# Interface swaps in a minibinder against a DUF1311 domain-containing protein

The starting design is a helical minibinder of 75 residues, modelled against a helical face of a DUF1311 domain-containing protein from Pseudomonadota.

Target sequence: MNARDSTCRNIVVTAELVQCLNQALKASDTKLNQTYAQVKSLLSPEDRRALTHAQQLWIQYRDANCKAEYNLYGGGSGGPPTHLACLEAETRARDASLKRSFGWLQEKAGS

Starting design: DDEEFFAFLFKNGGSLTKVVLLDAIEELIELDSEEDYKELEETVEKLEEYFKYNGKPDEKAKKILEKGKEKLKER

Folding the sequences together gives this model.
Amino acid sequence: MNARDSTCRNIVVTAELVQCLNQALKASDTKLNQTYAQVKSLLSPEDRRALTHAQQLWIQYRDANCKAEYNLYGGGSGGPPTHLACLEAETRARDASLKRSFGWLQEKAGS
Amino acid sequence: DDEEFFAFLFKNGGSLTKVVLLDAIEELIELDSEEDYKELEETVEKLEEYFKYNGKPDEKAKKILEKGKEKLKER
Repeated sequence: MNARDSTCRNIVVTAELVQCLNQALKASDTKLNQTYAQVKSLLSPEDRRALTHAQQLWIQYRDANCKAEYNLYGGGSGGPPTHLACLEAETRARDASLKRSFGWLQEKAGS
Repeated sequence: DDEEFFAFLFKNGGSLTKVVLLDAIEELIELDSEEDYKELEETVEKLEEYFKYNGKPDEKAKKILEKGKEKLKER
């Protein structure tokens, strides 16, 4: 994903865009860390290990995907904001995915 | 410069990596299989590599790394 999907989308000065995207990424990273910790607290020790492993794999996917997107700019000034936007968007998507996959754990099933 | 670019990437995307690797170490030190020891060794190496590019560990991270290394000595 690119900066156009971001709250930073209307910023035209590259340095300001990078600063905005860095702040947005930190916010999304904080939210994902909170979701990850909450889900882990609801899991057995064995299931926690499986989630930690899945998160390690997701980090590898995120880094590879966003580096691939960055490489398309060949070192141009559009690379850094595109990379940050990719990291931020992937982080938001993973947060949503964890909530979708594990949100039912917070429900007290009477069955 | 590729090295400068990688340092930029880690700083901007790296705090979750630290959290997950620390969690992995804390989980693995409670386990005793040969596979668990091998995974612990690899995870400690990855976290040390993380701090090579992303600044030094804080006191919490140092303690977790020390516990991981101590566990590895127990075989």

Binder helix 1 lays F5, F6, F8, L9 and N12 against a patch formed by target K67, Y70, P80, H83 and L84. Binder helix 2 runs from target D29 and L32, past Y36 and I59, to K40 and R49, where its acidic residues form salt bridges. From helix 3, binder E39 also reaches target R49.

All structures and outcomes here are computational predictions, and real binding may differ. Each variant is made from, and compared with, the current lead, which is initially the starting design.

## Contacts along helices 1 and 2

The first variant, V20L, enlarges a helix 2 valine that sits among target Y36, Q55, Q56 and I59. Predicted affinity is far lower, and the swap is dropped. The model cannot place this binder reliably, so there are no new contacts to interpret. A plausible reading is that the site fits a compact, β-branched side chain and has no room for leucine.

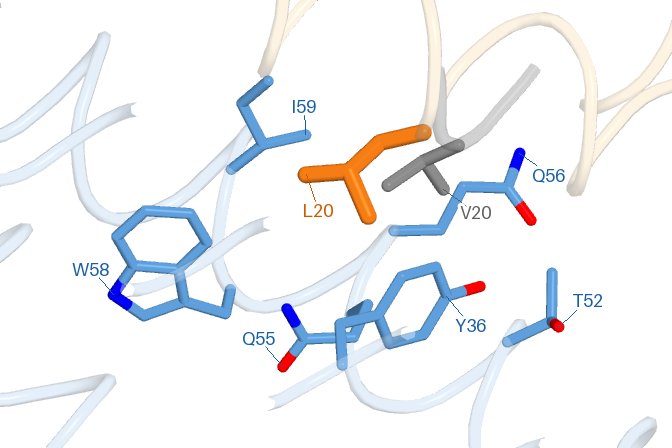
V20L among target Y36, T52, Q55, Q56, W58 and I59, with the old side chain in gray, the new one in orange and target residues in blue. Dashes in these pictures mark polar contacts in a single prediction; some don't hold up in repeat predictions, and the text doesn't count them.

On helix 1, F5A removes a ring that rests against target Y70 and H83. The swap is predicted to be neutral and is not kept. Alanine makes no lasting contact with the target, which suggests that the ring contributes little in this design.

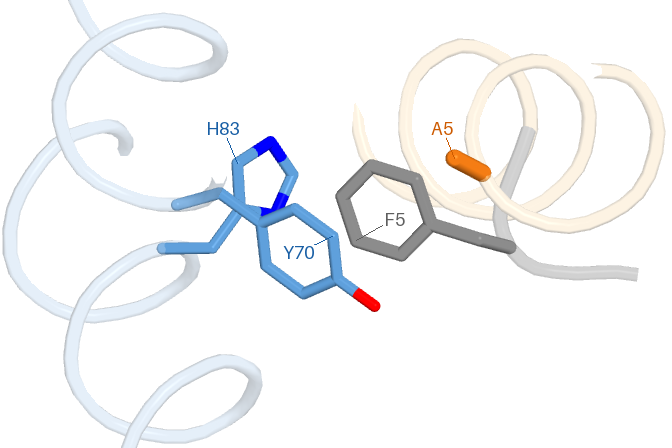
F5A beside target Y70 and H83.

T17L and E27N are made together on helix 2. Binder T17 only grazes target I59 and R62, whereas E27 forms salt bridges with target K40 and R49, hydrogen-bonds to T52, and lies against R49 and T52. Predicted affinity is about the same, so the starting design remains the current lead. Binder L17 now meets target I59, while N27 retains only packing with target R49. Added nonpolar contact may offset the lost polar bonds, or neither swap may matter much.

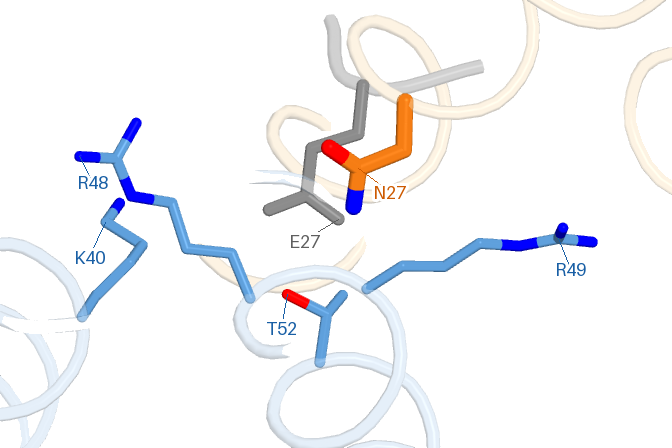
E27N with target K40, R48, R49 and T52.

Near the start of helix 2, L16S replaces a leucine that contacts target L32 and W58 and hydrogen-bonds through its backbone to target D29. Predicted affinity increases, and this variant becomes the current lead. Serine keeps the backbone bond and adds hydrogen bonds to target D29 and N33, while binder F5 loses contact with target Y70. A small hydroxyl group appears to suit the polar rim of this site well enough to make up for the lost packing.

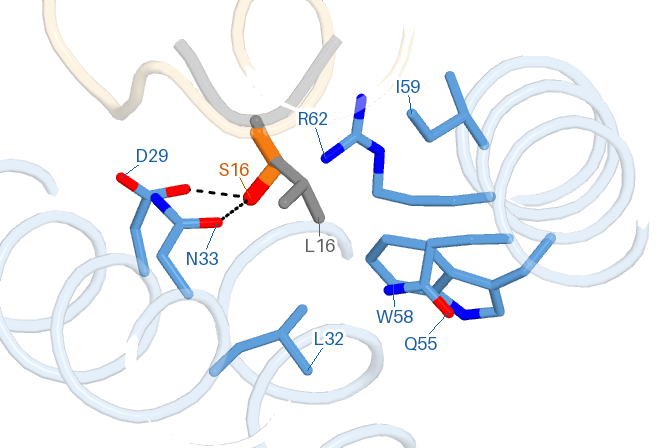
L16S with target D29, L32, N33, Q55, W58, I59 and R62.

## Helix 1 and the surface around target Q56

F10V shrinks a helix 1 residue that has no persistent partner on the target. By the model, this variant is about as likely to bind, and it is set aside. Valine also stays clear of the target, consistent with a position outside the interface.

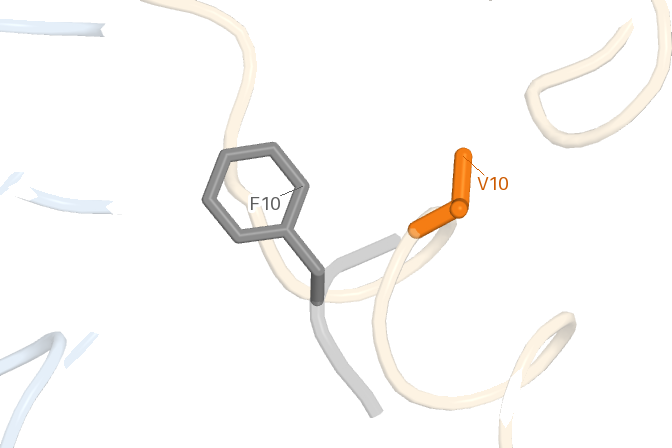
F10V, with the old binder laid onto the new pose and no target residue near enough to be drawn.

The next variant combines L9M on helix 1 with A24L on helix 2. In the current lead, L9 has no stable target contact, and A24 lies just within reach of target R49, T52 and Q56. The pair is predicted to weaken binding and is discarded. Binder M9 meets target D63 and H83, and L24 presses against target T52 and Q56, but the salt bridges from binder E27 to target K40 and from binder E39 to target R49 disappear. Bulk at position 24 may shift helix 2, although the effects of the swaps cannot be separated.

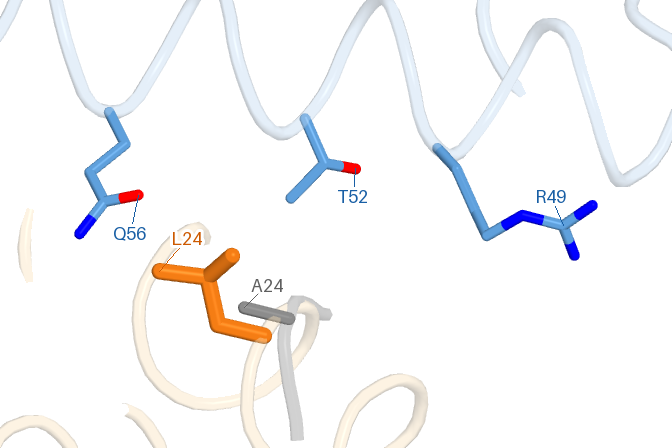
A24L facing target R49, T52 and Q56.

F5W enlarges a helix 1 ring that now lies against target P80. Predicted affinity is essentially unchanged, and phenylalanine stays. Tryptophan contacts target Y70 instead, apparently exchanging one nonpolar contact for another of similar value.

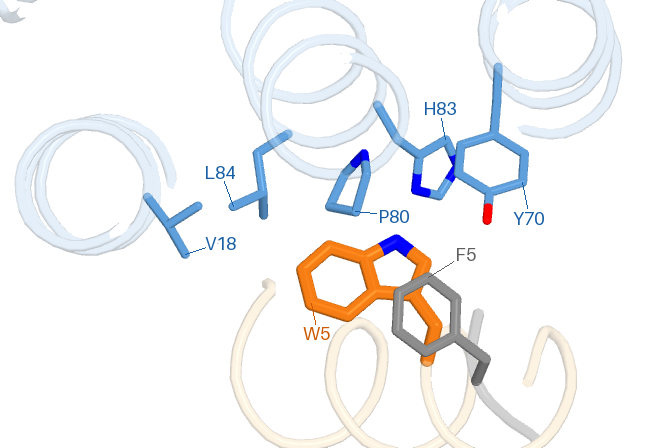
F5W with target V18, Y70, P80, H83 and L84.

At the end of helix 1, N12D places a negative charge where asparagine brushes target N22. The swap is predicted to be neutral and is not carried forward. Aspartate lies against target K26 and forms a salt bridge with it, but such a pair may gain little at the edge of an interface, where water competes for both charges.

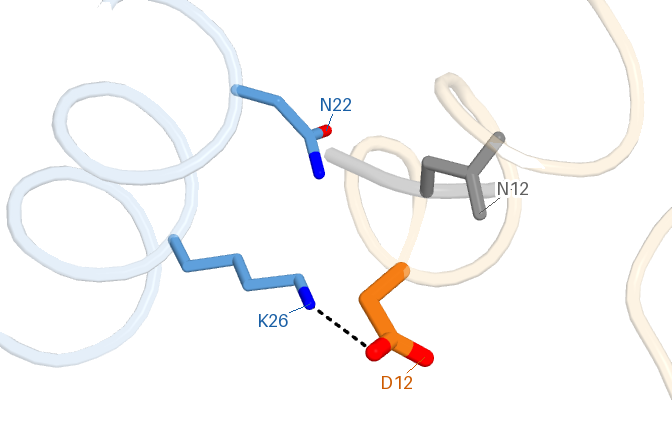
N12D near target N22 and K26.

L9F substitutes an aromatic ring for the helix 1 leucine that lacks a regular target partner. Predicted affinity holds level, leaving the current lead in place. The ring only skims target P80, probably burying too little surface to matter.

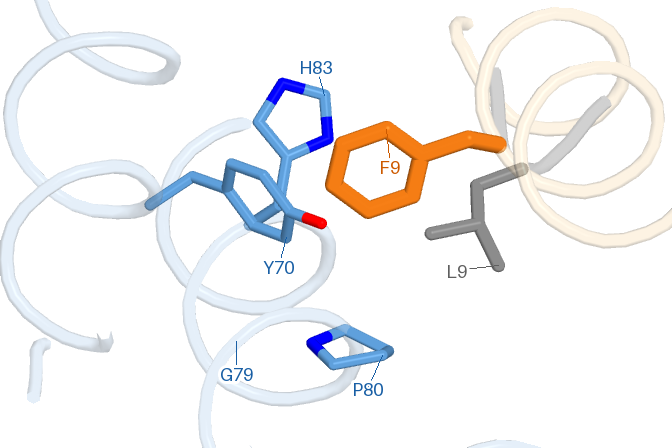
L9F with target Y70, G79, P80 and H83.

L9I and A24I put isoleucine in place of both the unengaged leucine and the alanine that borders target R49, T52 and Q56. This variant is much less likely to bind, by the model, and is rejected. Binder I9 makes only glancing contact with target H83, L84 and L87, I24 sits against target T52 and Q56, and binder E39 again loses its salt bridge to target R49. Because L9F alone is tolerated and both variants that enlarge A24 fare worse, crowding at position 24 is the likelier cause, though no variant isolates it.

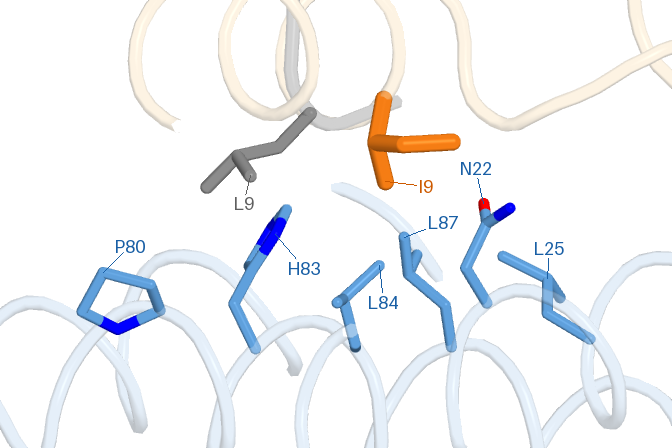
L9I with target N22, L25, P80, H83, L84 and L87.

## Polar contacts of helices 2 and 3

On helix 3, T43S removes a methyl group from a threonine in marginal contact with target Q56. The predicted effect on binding is neutral, so threonine is retained. Serine hydrogen-bonds to target Q56, perhaps merely replacing a bond to water.

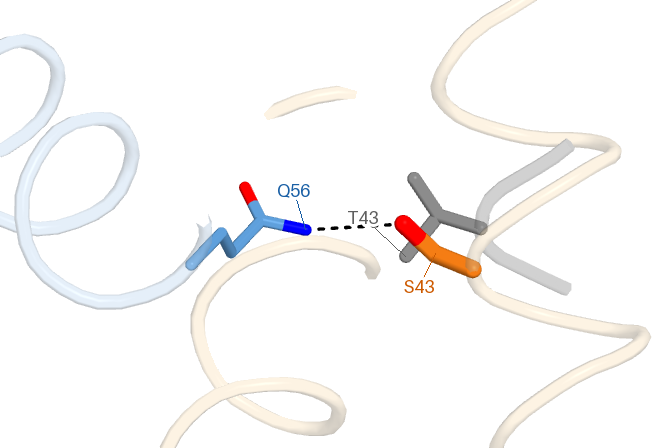
T43S beside target Q56.

V19T introduces a hydroxyl group at a helix 2 position that leans on target Y36. The swap is predicted to strengthen binding and joins L16S in the current lead. Threonine preserves the contact with target Y36 and both touches and hydrogen-bonds to target N33, which gives up its bonds to binder S15 and S16. Farther away, binder A24 settles against target Q56, and binder E39 gains a hydrogen bond to target H53. Threonine probably suits the site because it keeps the shape of valine while offering the neighbouring amide a polar partner.

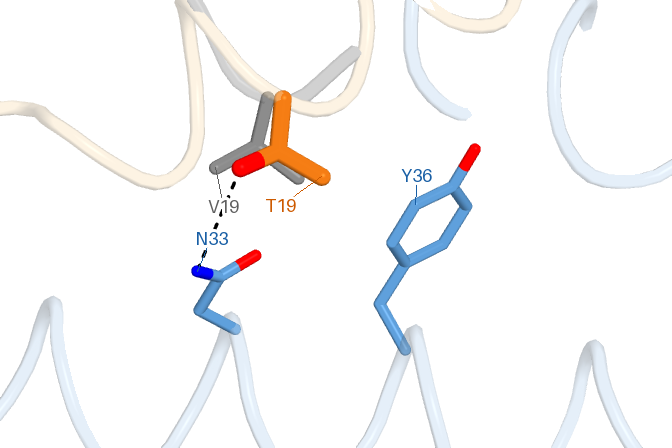
V19T with target N33 and Y36.

E39L replaces the helix 3 glutamate that pairs with target R49 and hydrogen-bonds to target H53. Predicted affinity is similar, and the swap is not adopted. Leucine loses both bonds and scarcely reaches target H53 and Q56. These bonds therefore seem dispensable, and loss of this salt bridge alone is unlikely to explain the position 24 variants.

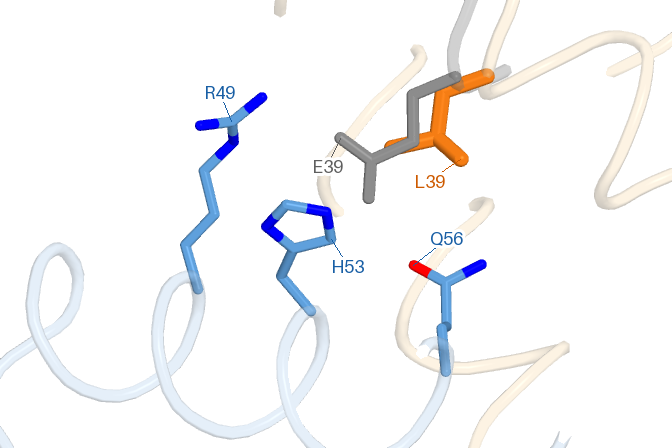
E39L with target R49, H53 and Q56.

In the middle of helix 2, D23T removes a carboxylate that hydrogen-bonds to target Y36 and forms a salt bridge with target K40. Predicted affinity decreases, and aspartate stays. Threonine touches target K40 but makes neither bond, suggesting that this site favors an acidic group able to serve the tyrosine and lysine at once.

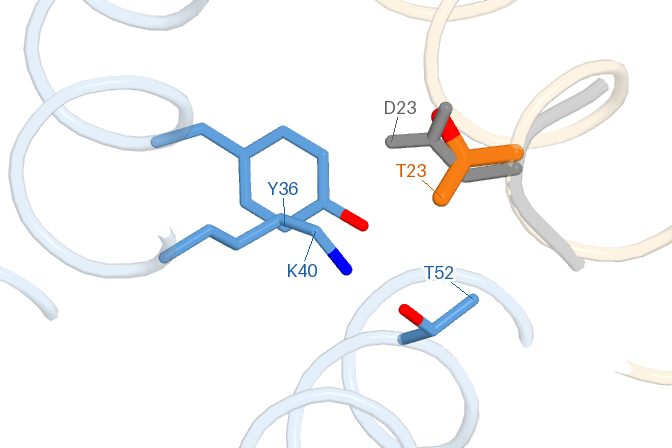
D23T with target Y36, K40 and T52.

D2P and L28F change, respectively, a helix 1 residue with no sustained target contact and a helix 2 leucine that lies along target R49. Together they are predicted to be deleterious, and neither is kept. Proline remains off the target, F28 only brushes target Q56, and binder E27 loses its hold on target K40 and T52. The ring may unsettle this end of helix 2, but an effect of proline on helix 1 cannot be excluded.

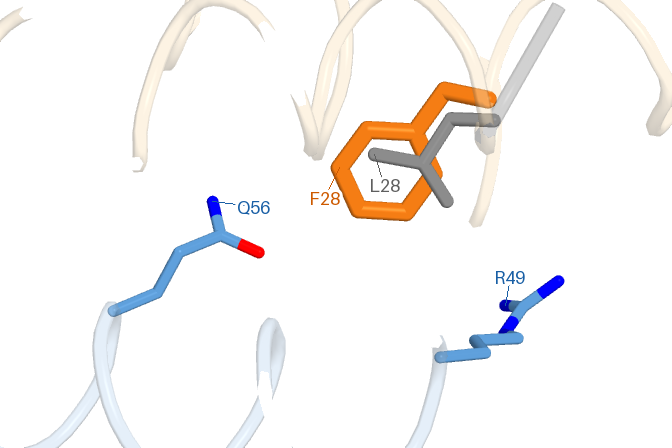
L28F near target R49 and Q56.

## Helix 1, the loop and the start of helix 2

L9S and G13L are introduced together. In the current lead, L9 contacts target L84, while G13, in the loop after helix 1, has no consistent partner. Predicted affinity is higher, and both swaps enter the current lead. Binder S9 hardly reaches target H83, L13 rests on target L87, and binder F5 now engages target K67, Y70 and H83. Binder T17 loses contact with target I59, and E27 loses its salt bridge to target K40. Relocating the leucine may let helix 1 sit more favorably, but neither swap can be credited alone.

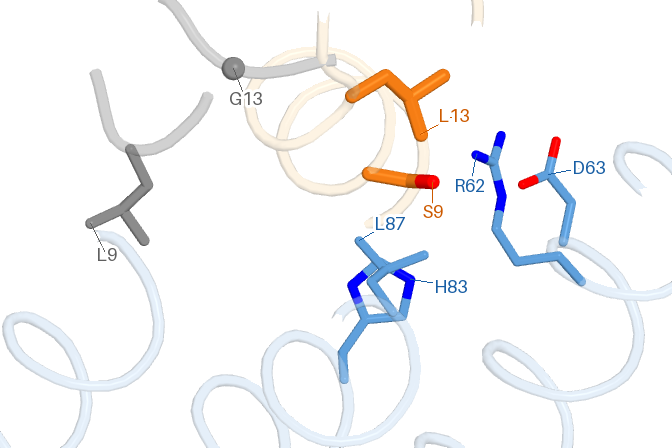
L9S and G13L with target R62, D63, H83 and L87, the old binder laid onto the new pose.

F8M exchanges a helix 1 ring that contacts target P80, H83 and L84 for a flexible thioether side chain. The swap is predicted to be beneficial, making this variant the current lead. Methionine keeps target P80 and H83 and reaches Y70 in place of L84, while binder L13 no longer rests on target L87. A flexible nonpolar chain may follow this uneven patch more closely than a rigid ring.

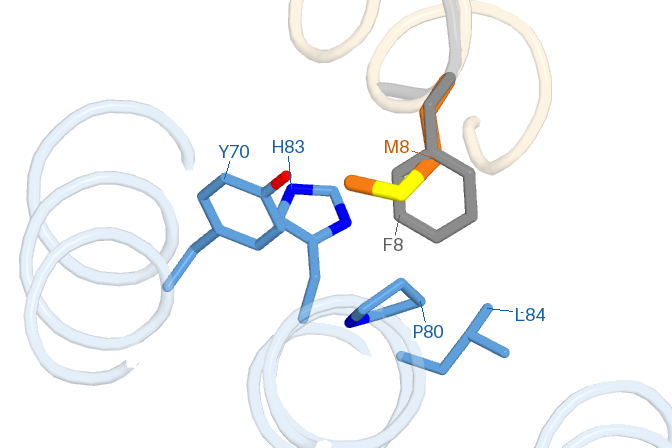
F8M with target Y70, P80, H83 and L84.

S16F places a large ring where serine hydrogen-bonds to target D29 and touches target N33. By the model, the variant is about as likely to bind, so serine remains. Phenylalanine keeps the backbone bond to target D29 and trades the side-chain bond for packing against target L32, N33, Y36, Q55 and W58, and binder S15 regains its bond to target N33. Broad aromatic packing and compact hydrogen bonding appear to be comparable solutions here.

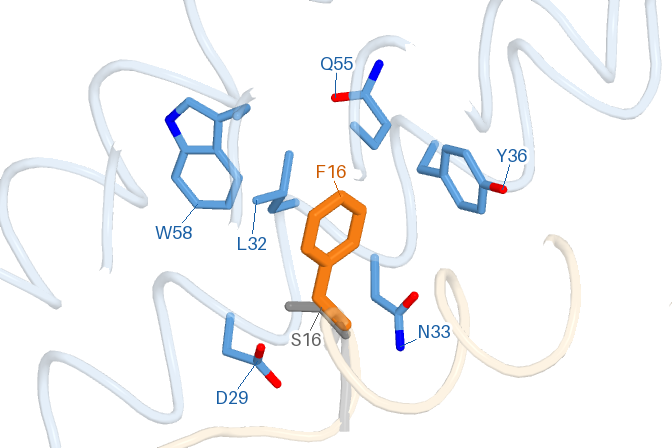
S16F with target D29, L32, N33, Y36, Q55 and W58.

## The whole interface

The best design overall carries F8M, L9S, G13L, L16S and V19T. Its predicted affinity is far higher than that of the starting design, and its interface is modelled with confidence.

Final design: DDEEFFAMSFKNLGSSTKTVLLDAIEELIELDSEEDYKELEETVEKLEEYFKYNGKPDEKAKKILEKGKEKLKER

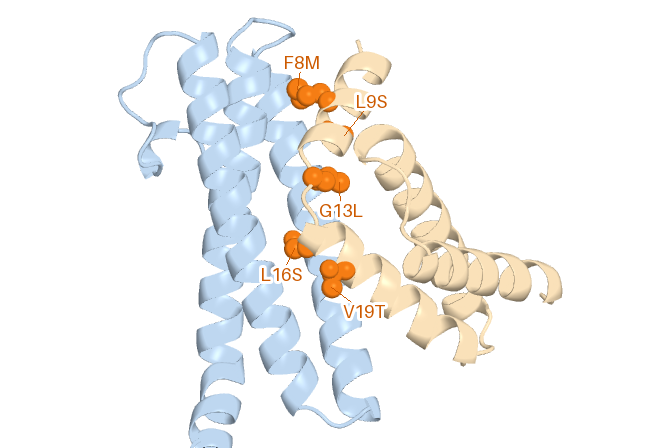
The final complex, with the target in pale blue, the binder in pale orange and side chains that differ from the start as orange spheres.

The predictions favor an interface built around binder helix 2: a compact valine at position 20 against target Y36, Q55 and I59, aspartate at 23 for target Y36 and K40, and threonine at 19 for target N33 and Y36. Position 16 bonds through its backbone to target D29 and accepts either serine or phenylalanine. On helix 1, they favor methionine at 8 against target Y70, P80 and H83, with serine at 9 paired with leucine at loop position 13. Binder positions 5, 10, 12, 39 and 43 tolerate the swaps tried, and salt bridges at the periphery appear to add little.

The predictions argue against lengthening V20 or removing the carboxylate of D23. Less certainly, since the evidence comes from paired swaps, they also disfavor bulky side chains at position 24 and an aromatic ring at 28.